Tuning a minibinder against a nucleoid-associated protein

The starting design is a 63-residue minibinder that lays its first helix against the helices of its target, the nucleoid-associated protein GX546_01680 from an Acholeplasmataceae bacterium. Its second helix meets the target's C-terminal tail. All structures and binding effects here are computed, not measured, and may be mistaken.

Target sequence: MNRDMIKKLQKLQKEMQEAQEKIELTEFIGRASGCEVVMQGNRRLLDVTITKELLEDVEILEEVIIVAVNDALNQIDDTTEKVMGKYASMGGFGF

Starting binder: QPFSDEELAVIRFGARYAFYVNRGRYDDDAVDRAAERVARANGLDVEEVRRALREAFEKLRRQ

The two are predicted to dock like this:
Amino acid sequence: MNRDMIKKLQKLQKEMQEAQEKIELTEFIGRASGCEVVMQGNRRLLDVTITKELLEDVEILEEVIIVAVNDALNQIDDTTEKVMGKYASMGGFGF
Amino acid sequence: QPFSDEELAVIRFGARYAFYVNRGRYDDDAVDRAAERVARANGLDVEEVRRALREAFEKLRRQ
């Protein structure tokens, strides 16, 4: 009865794993005023760019870095949820 | 009352889904939400699914 369903779910699980690997290699740019960060989907920070104006106020600089990093993290999370939501639907417990 | 092979397959699939949306970390909310969805869609007991799904989630986390 359900060997076809088990094989379907195994295929979908492999596709979901491949999609996750692709997301982990994707670059996401997080931004705040005067600060850009480049983050890979595996949550590794690759680059940070800061305008000279931010160097004049270290407390503001710290805040913008946090915001920019969290912006990139939120994009990774949103992308992951959208992609994996499609697999959840195909696996029979979706929305 | 053990789950069938099909029920275990969907529970393991749900665990992998929760694992990816939770960035590979343990999160009771993500496990709970996935367990509720799997249980409802398949007519299964939520508490039994949650226990099995959490176990599968932990195995993924340890890899």

On binder helix 1, F13 lies among target L9, L12, Q13, M16, Y87, G91 and F93. Binder Y17 meets target M84, A88 and F93, and binder Y20 meets target M16, Q17, Q20 and M84. On helix 2, binder R37, V38 and A41 gather around target F93. All mutations are in the binder, and each variant is built on and compared with the running best, initially the starting design.

Q: Would E6R+F13W be a gain or a loss for binding?

A: A large predicted loss. Binder E6 touched target M5, and F13 filled a mostly nonpolar patch. The variant cannot be placed reliably, so its contacts are unknown. Tryptophan may be too bulky there, but the charge reversal could also contribute.

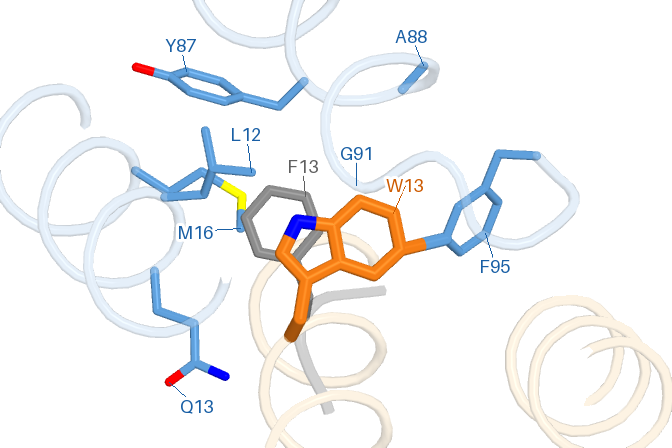
F13W near target L12, M16 and Y87, with the old side chain gray, the new one orange and target residues blue. Each close-up shows one of several predicted models, with close polar atoms joined by dashes; the discussion ignores those that don't recur across predictions.

Q: Does G14N+R37E make the association less stable?

A: No, predicted stability is about the same. Binder N14 grazes target G91, where glycine grazed F93. Binder E37 gives up arginine's contacts with target F93 and F95. Binder F13 and Y17 also leave F93, while Y17 reaches target M16 and Y87, so the changes may offset each other.

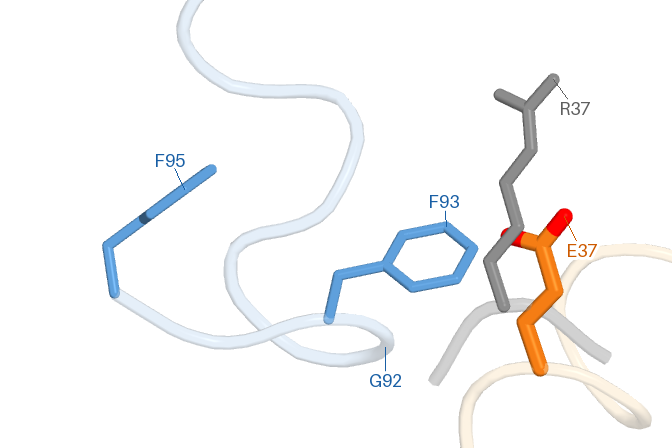
R37E with target G92, F93 and F95.

Q: What would you expect from E6A+R16K?

A: Expect roughly unchanged binding. Binder A6 touches target N2 and I6 instead of M5, and K16 keeps arginine's contacts with target Q13 and M16. Neither original side chain seems essential. The starting design remains the running best.

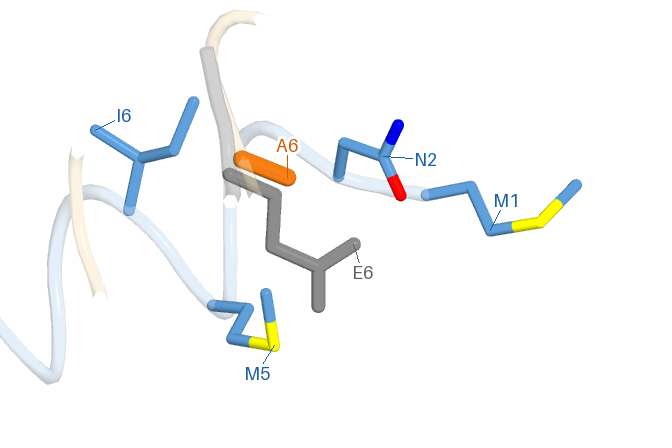
E6A with target N2, M5 and I6.

Q: Would F13M+Y20Q help or hurt binding?

A: It is predicted to hurt badly. Two binder rings that both touched target M16 give way to flexible chains, and no dependable binding arrangement emerges. Lost aromatic surface is a plausible cause, though neither mutation can be blamed alone.

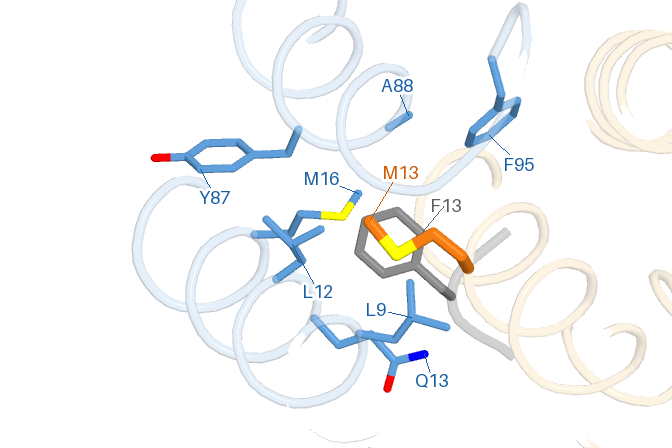
F13M with target L9, L12, M16 and Y87.

Q: Does F13V+Y17L destabilize the complex?

A: Yes, it becomes far less stable in the prediction. Both replacements are hydrophobic but smaller, and the binder's position becomes uncertain. Leucine may fail to span target M84, A88 and F93 as tyrosine did, although the effect of valine cannot be separated here.

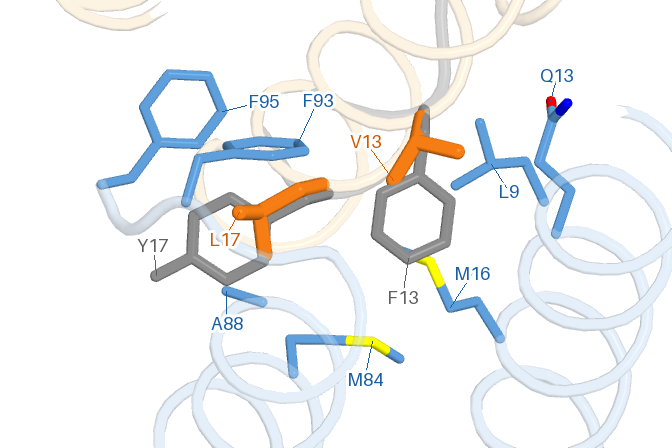
F13V+Y17L with target L9, M16, M84 and F93.

Q: What should happen with V21E+R23E?

A: Expect much weaker binding. Binder V21 touched target M84, and R23 formed a salt bridge with target D77 despite lying near the positive R43. There is no trustworthy model of the new complex. Two added acids near target D77 and E81 could be repelled.

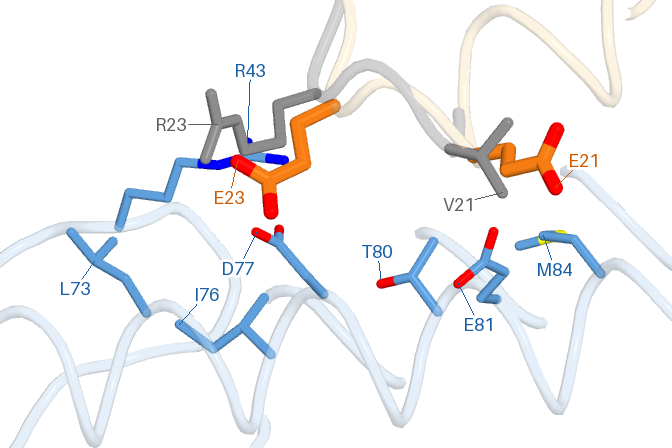
V21E+R23E laid onto the earlier design's pose, with target R43, D77, E81 and M84.

Q: Is F13M+Y17V a gain or a loss?

A: A large computed loss, again without a reliable placement. The binder gives up the rings that covered the target from L9 across to M84. As with F13V+Y17L, removing both probably leaves too little nonpolar contact.

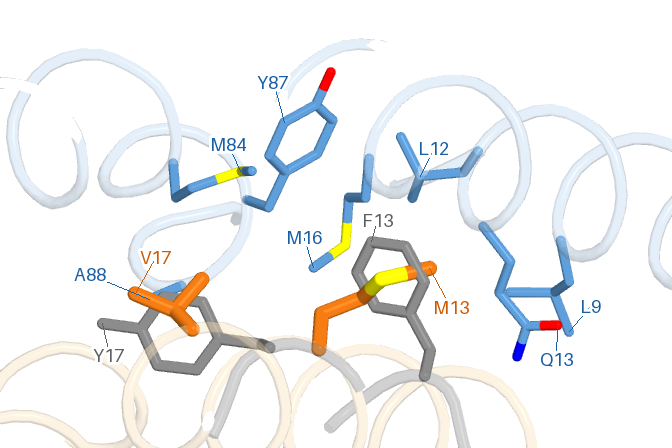
F13M+Y17V with target L12, M16, M84 and A88.

Q: Does V21L+A34V+R37E make the association less stable?

A: No, it is predicted to become more stable. Binder L21 touches target E81, where valine touched M84. Binder V34 reaches target F95, which alanine did not, and Y17 gains target M16 and F95. Binder E37 keeps F95 but leaves F93, and the R23 salt bridge disappears. Better enclosure of the F95 ring may explain the gain, though no mutation is isolated. This variant becomes the running best.

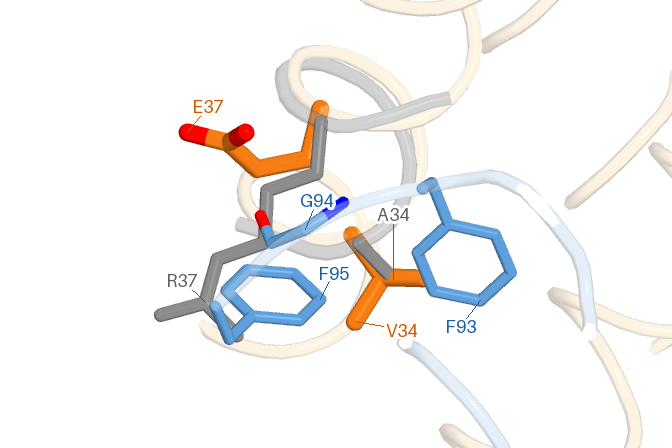
A34V+R37E with target F93, G94 and F95.

Q: What would you expect from Y20R+L21M+R23D?

A: Much weaker binding, most likely. Binder Y20 lay across target M16, Q17, Q20 and M84, with L21 against E81 and R23 against R43. The variant finds no well-defined position. A charge replacing the ring may suit the methionines poorly, and aspartate again brings an acid near target D77.

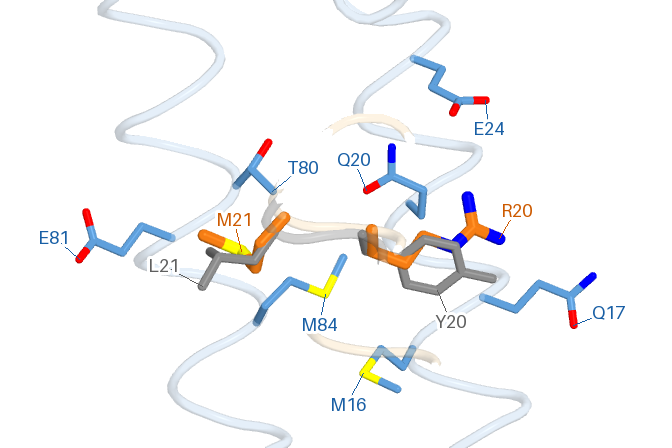
Y20R+L21M laid onto the earlier design's pose, with target M16, Q20, E81 and M84.

Q: Would V34F+E37Q be a gain or a loss?

A: A predicted loss. Binder F34 touches target F93 as well as F95, while Q37 leaves F95 and only brushes F93 and G94. Binder R16 gains a hydrogen bond to target Q13. The contacts give no clear explanation, though the larger ring might crowd the tail.

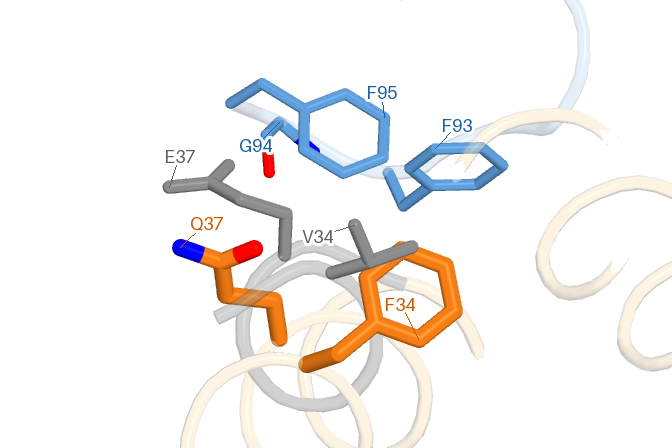
V34F+E37Q with target F93, G94 and F95.

Q: Does A9V+Y20F weaken the association?

A: Yes, greatly, according to the prediction. Binder V9 presses on target I6 and L9, which alanine only skimmed, and F20 keeps tyrosine's partners. Elsewhere, binder Y17 loses target M16 and F93, although other contacts form. Valine may shift the helix, or the tyrosine hydroxyl may matter, but the contacts do not account for so large a drop.

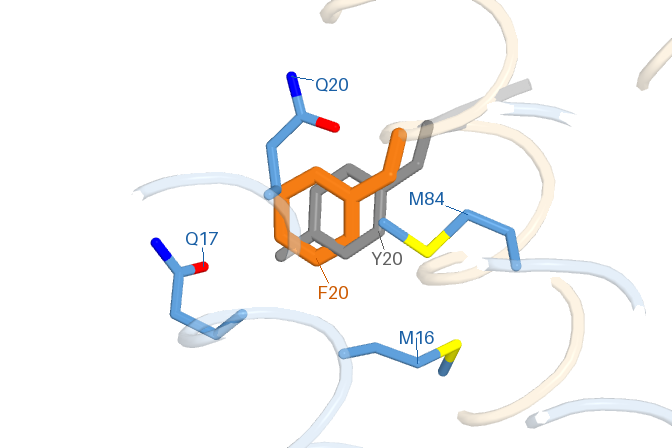
Y20F with target M16, Q17, Q20 and M84.

Q: What is likely to follow from A9Q+R16N+E37K?

A: Expect weaker binding. Binder Q9 lies against target I6 and L9 and hydrogen-bonds to Q13. The shorter N16 keeps target Q13 but loses M16, K37 still touches F95, and binder L21 leaves target E81. The new hydrogen bond apparently cannot make up for the other changes.

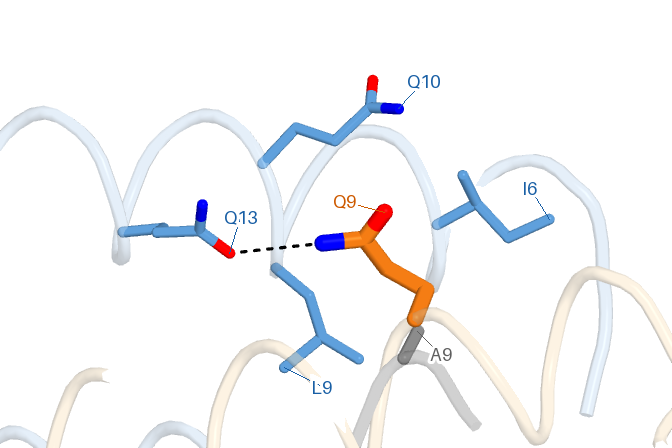
A9Q with target I6, L9 and Q13.

Q: Would E6L+R16Q be a gain or a loss?

A: A predicted gain. Binder L6 gives up glutamate's hydrogen bond to target N2 but adds M5 to its contacts with N2 and I6, a largely nonpolar spot suited to leucine. Binder Q16 stays against target M16 and hydrogen-bonds to both the backbone and side chain of Q13. The backbone of binder R12 also bonds to Q13. Either mutation could outweigh the few contacts lost elsewhere, and both enter the running best.

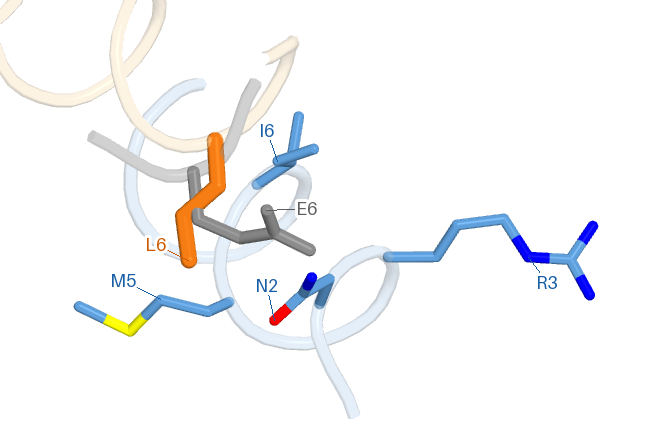
E6L with target N2, M5 and I6.

Q: Does G14N+R23G make the complex less stable?

A: No, computed stability barely changes. Binder N14 gains a hydrogen bond to the backbone of target G91, while G23 retains little contact with target R43. Removing arginine ends a close approach of like charges, and its salt bridge was already gone, which may explain the tolerance. The running best stays.

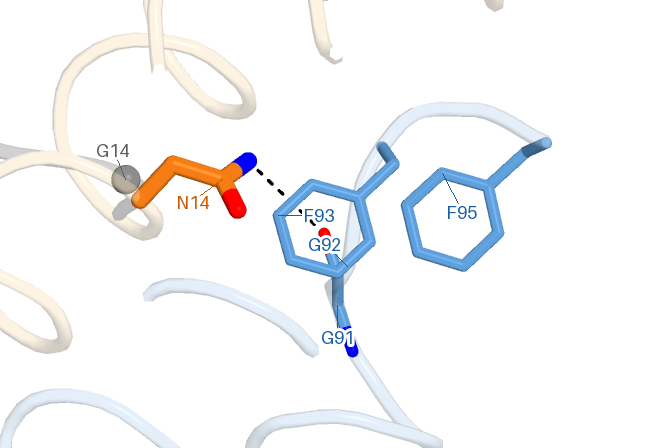
G14N with target G91, G92, F93 and F95.

Q: What would you expect from V10F+F13M?

A: Probably weaker binding. Binder F10 extends beyond valine's contact with target F93 to reach M5 and L9. Binder M13 keeps much of the old patch, losing target L9 and A88 and gaining Y87. Coverage remains broad, so the contacts leave the decline unexplained.

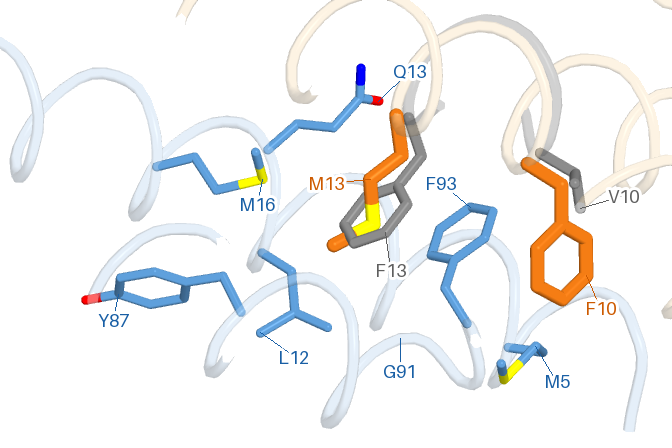
V10F+F13M with target M5, L12, M16 and F93.

Q: Is F13V+L44M a gain or a loss?

A: A predicted gain. Binder V13 keeps only target L9, Q13 and F93, and loop position 44 makes no lasting target contact before or after. Meanwhile, binder A9 settles against target L9, and binder E37 and V38 close on F93. The smaller residue may let the helices seat better, though an indirect effect of M44 is possible. The earlier drop with F13V+Y17L now points toward Y17L, although the background differed. This becomes the running best.

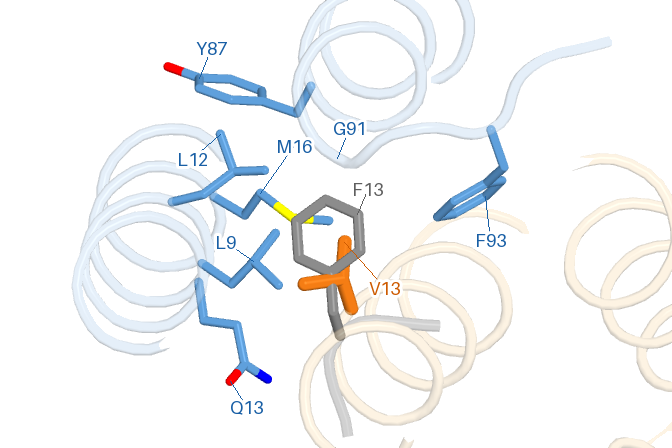
F13V with target L9, Q13, M16 and F93.

Q: Does Y17N+R33T+A41M make the association less stable?

A: Yes, far less stable in the model. Binder N17 hydrogen-bonds to the backbone of target M84 and touches M16 and F93, but loses tyrosine's packing against M84, A88 and F95. Binder T33 loses arginine's faint contact with F95, and M41 adds target G94 to F93. Binder V34 and E37 also release F95, so uncovering that ring is a likely cost.

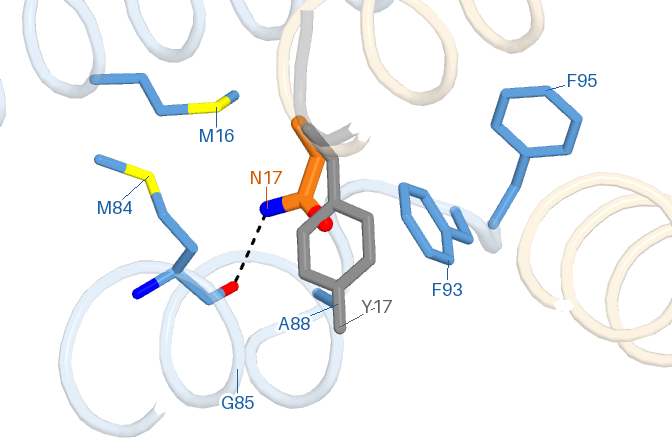
Y17N with target M16, M84, A88, F93 and F95.

The best design overall carries E6L+F13V+R16Q+V21L+A34V+R37E+L44M. It is predicted to bind far better than the start, and its interface is modelled with confidence.

Final binder: QPFSDLELAVIRVGAQYAFYLNRGRYDDDAVDRVAEEVARANGMDVEEVRRALREAFEKLRRQ

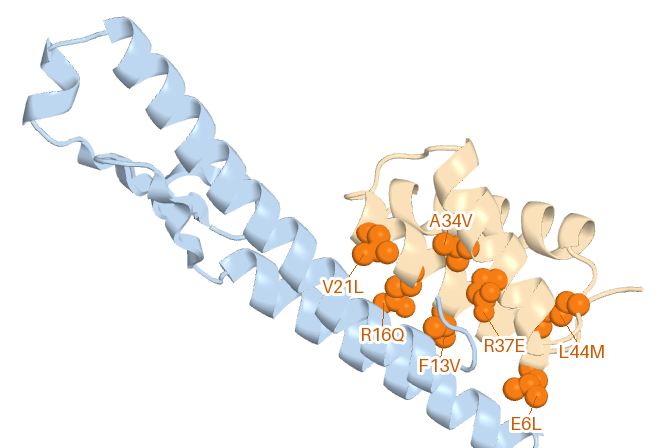
The final complex, with the target pale blue, the binder pale orange and side chains that differ from the start as orange spheres.

The predictions favor keeping binder Y17 against target M84, A88, F93 and F95, and binder Y20 across target M16, Q17, Q20 and M84. Every variant replacing either tyrosine fares much worse, though always alongside other mutations. They also favor compact nonpolar residues around the target's aromatic tail, with binder V34 at F95 and V13, V38 and A41 at F93, joined by E37. Position 13 needs no ring in the best design. Along helix 1, the preferred combination has leucine at 6 against target M5 and I6, glutamine at 16 bonding to target Q13, and leucine at 21 against target T80 and E81.

With the caveat that these changes came in groups, the predictions argue against enlarging binder A9, placing bulky rings at 10 or 34 or tryptophan at 13, and putting acids at 21 or 23. An added hydrogen bond or a wider spread of contacts does not by itself mean stronger predicted binding.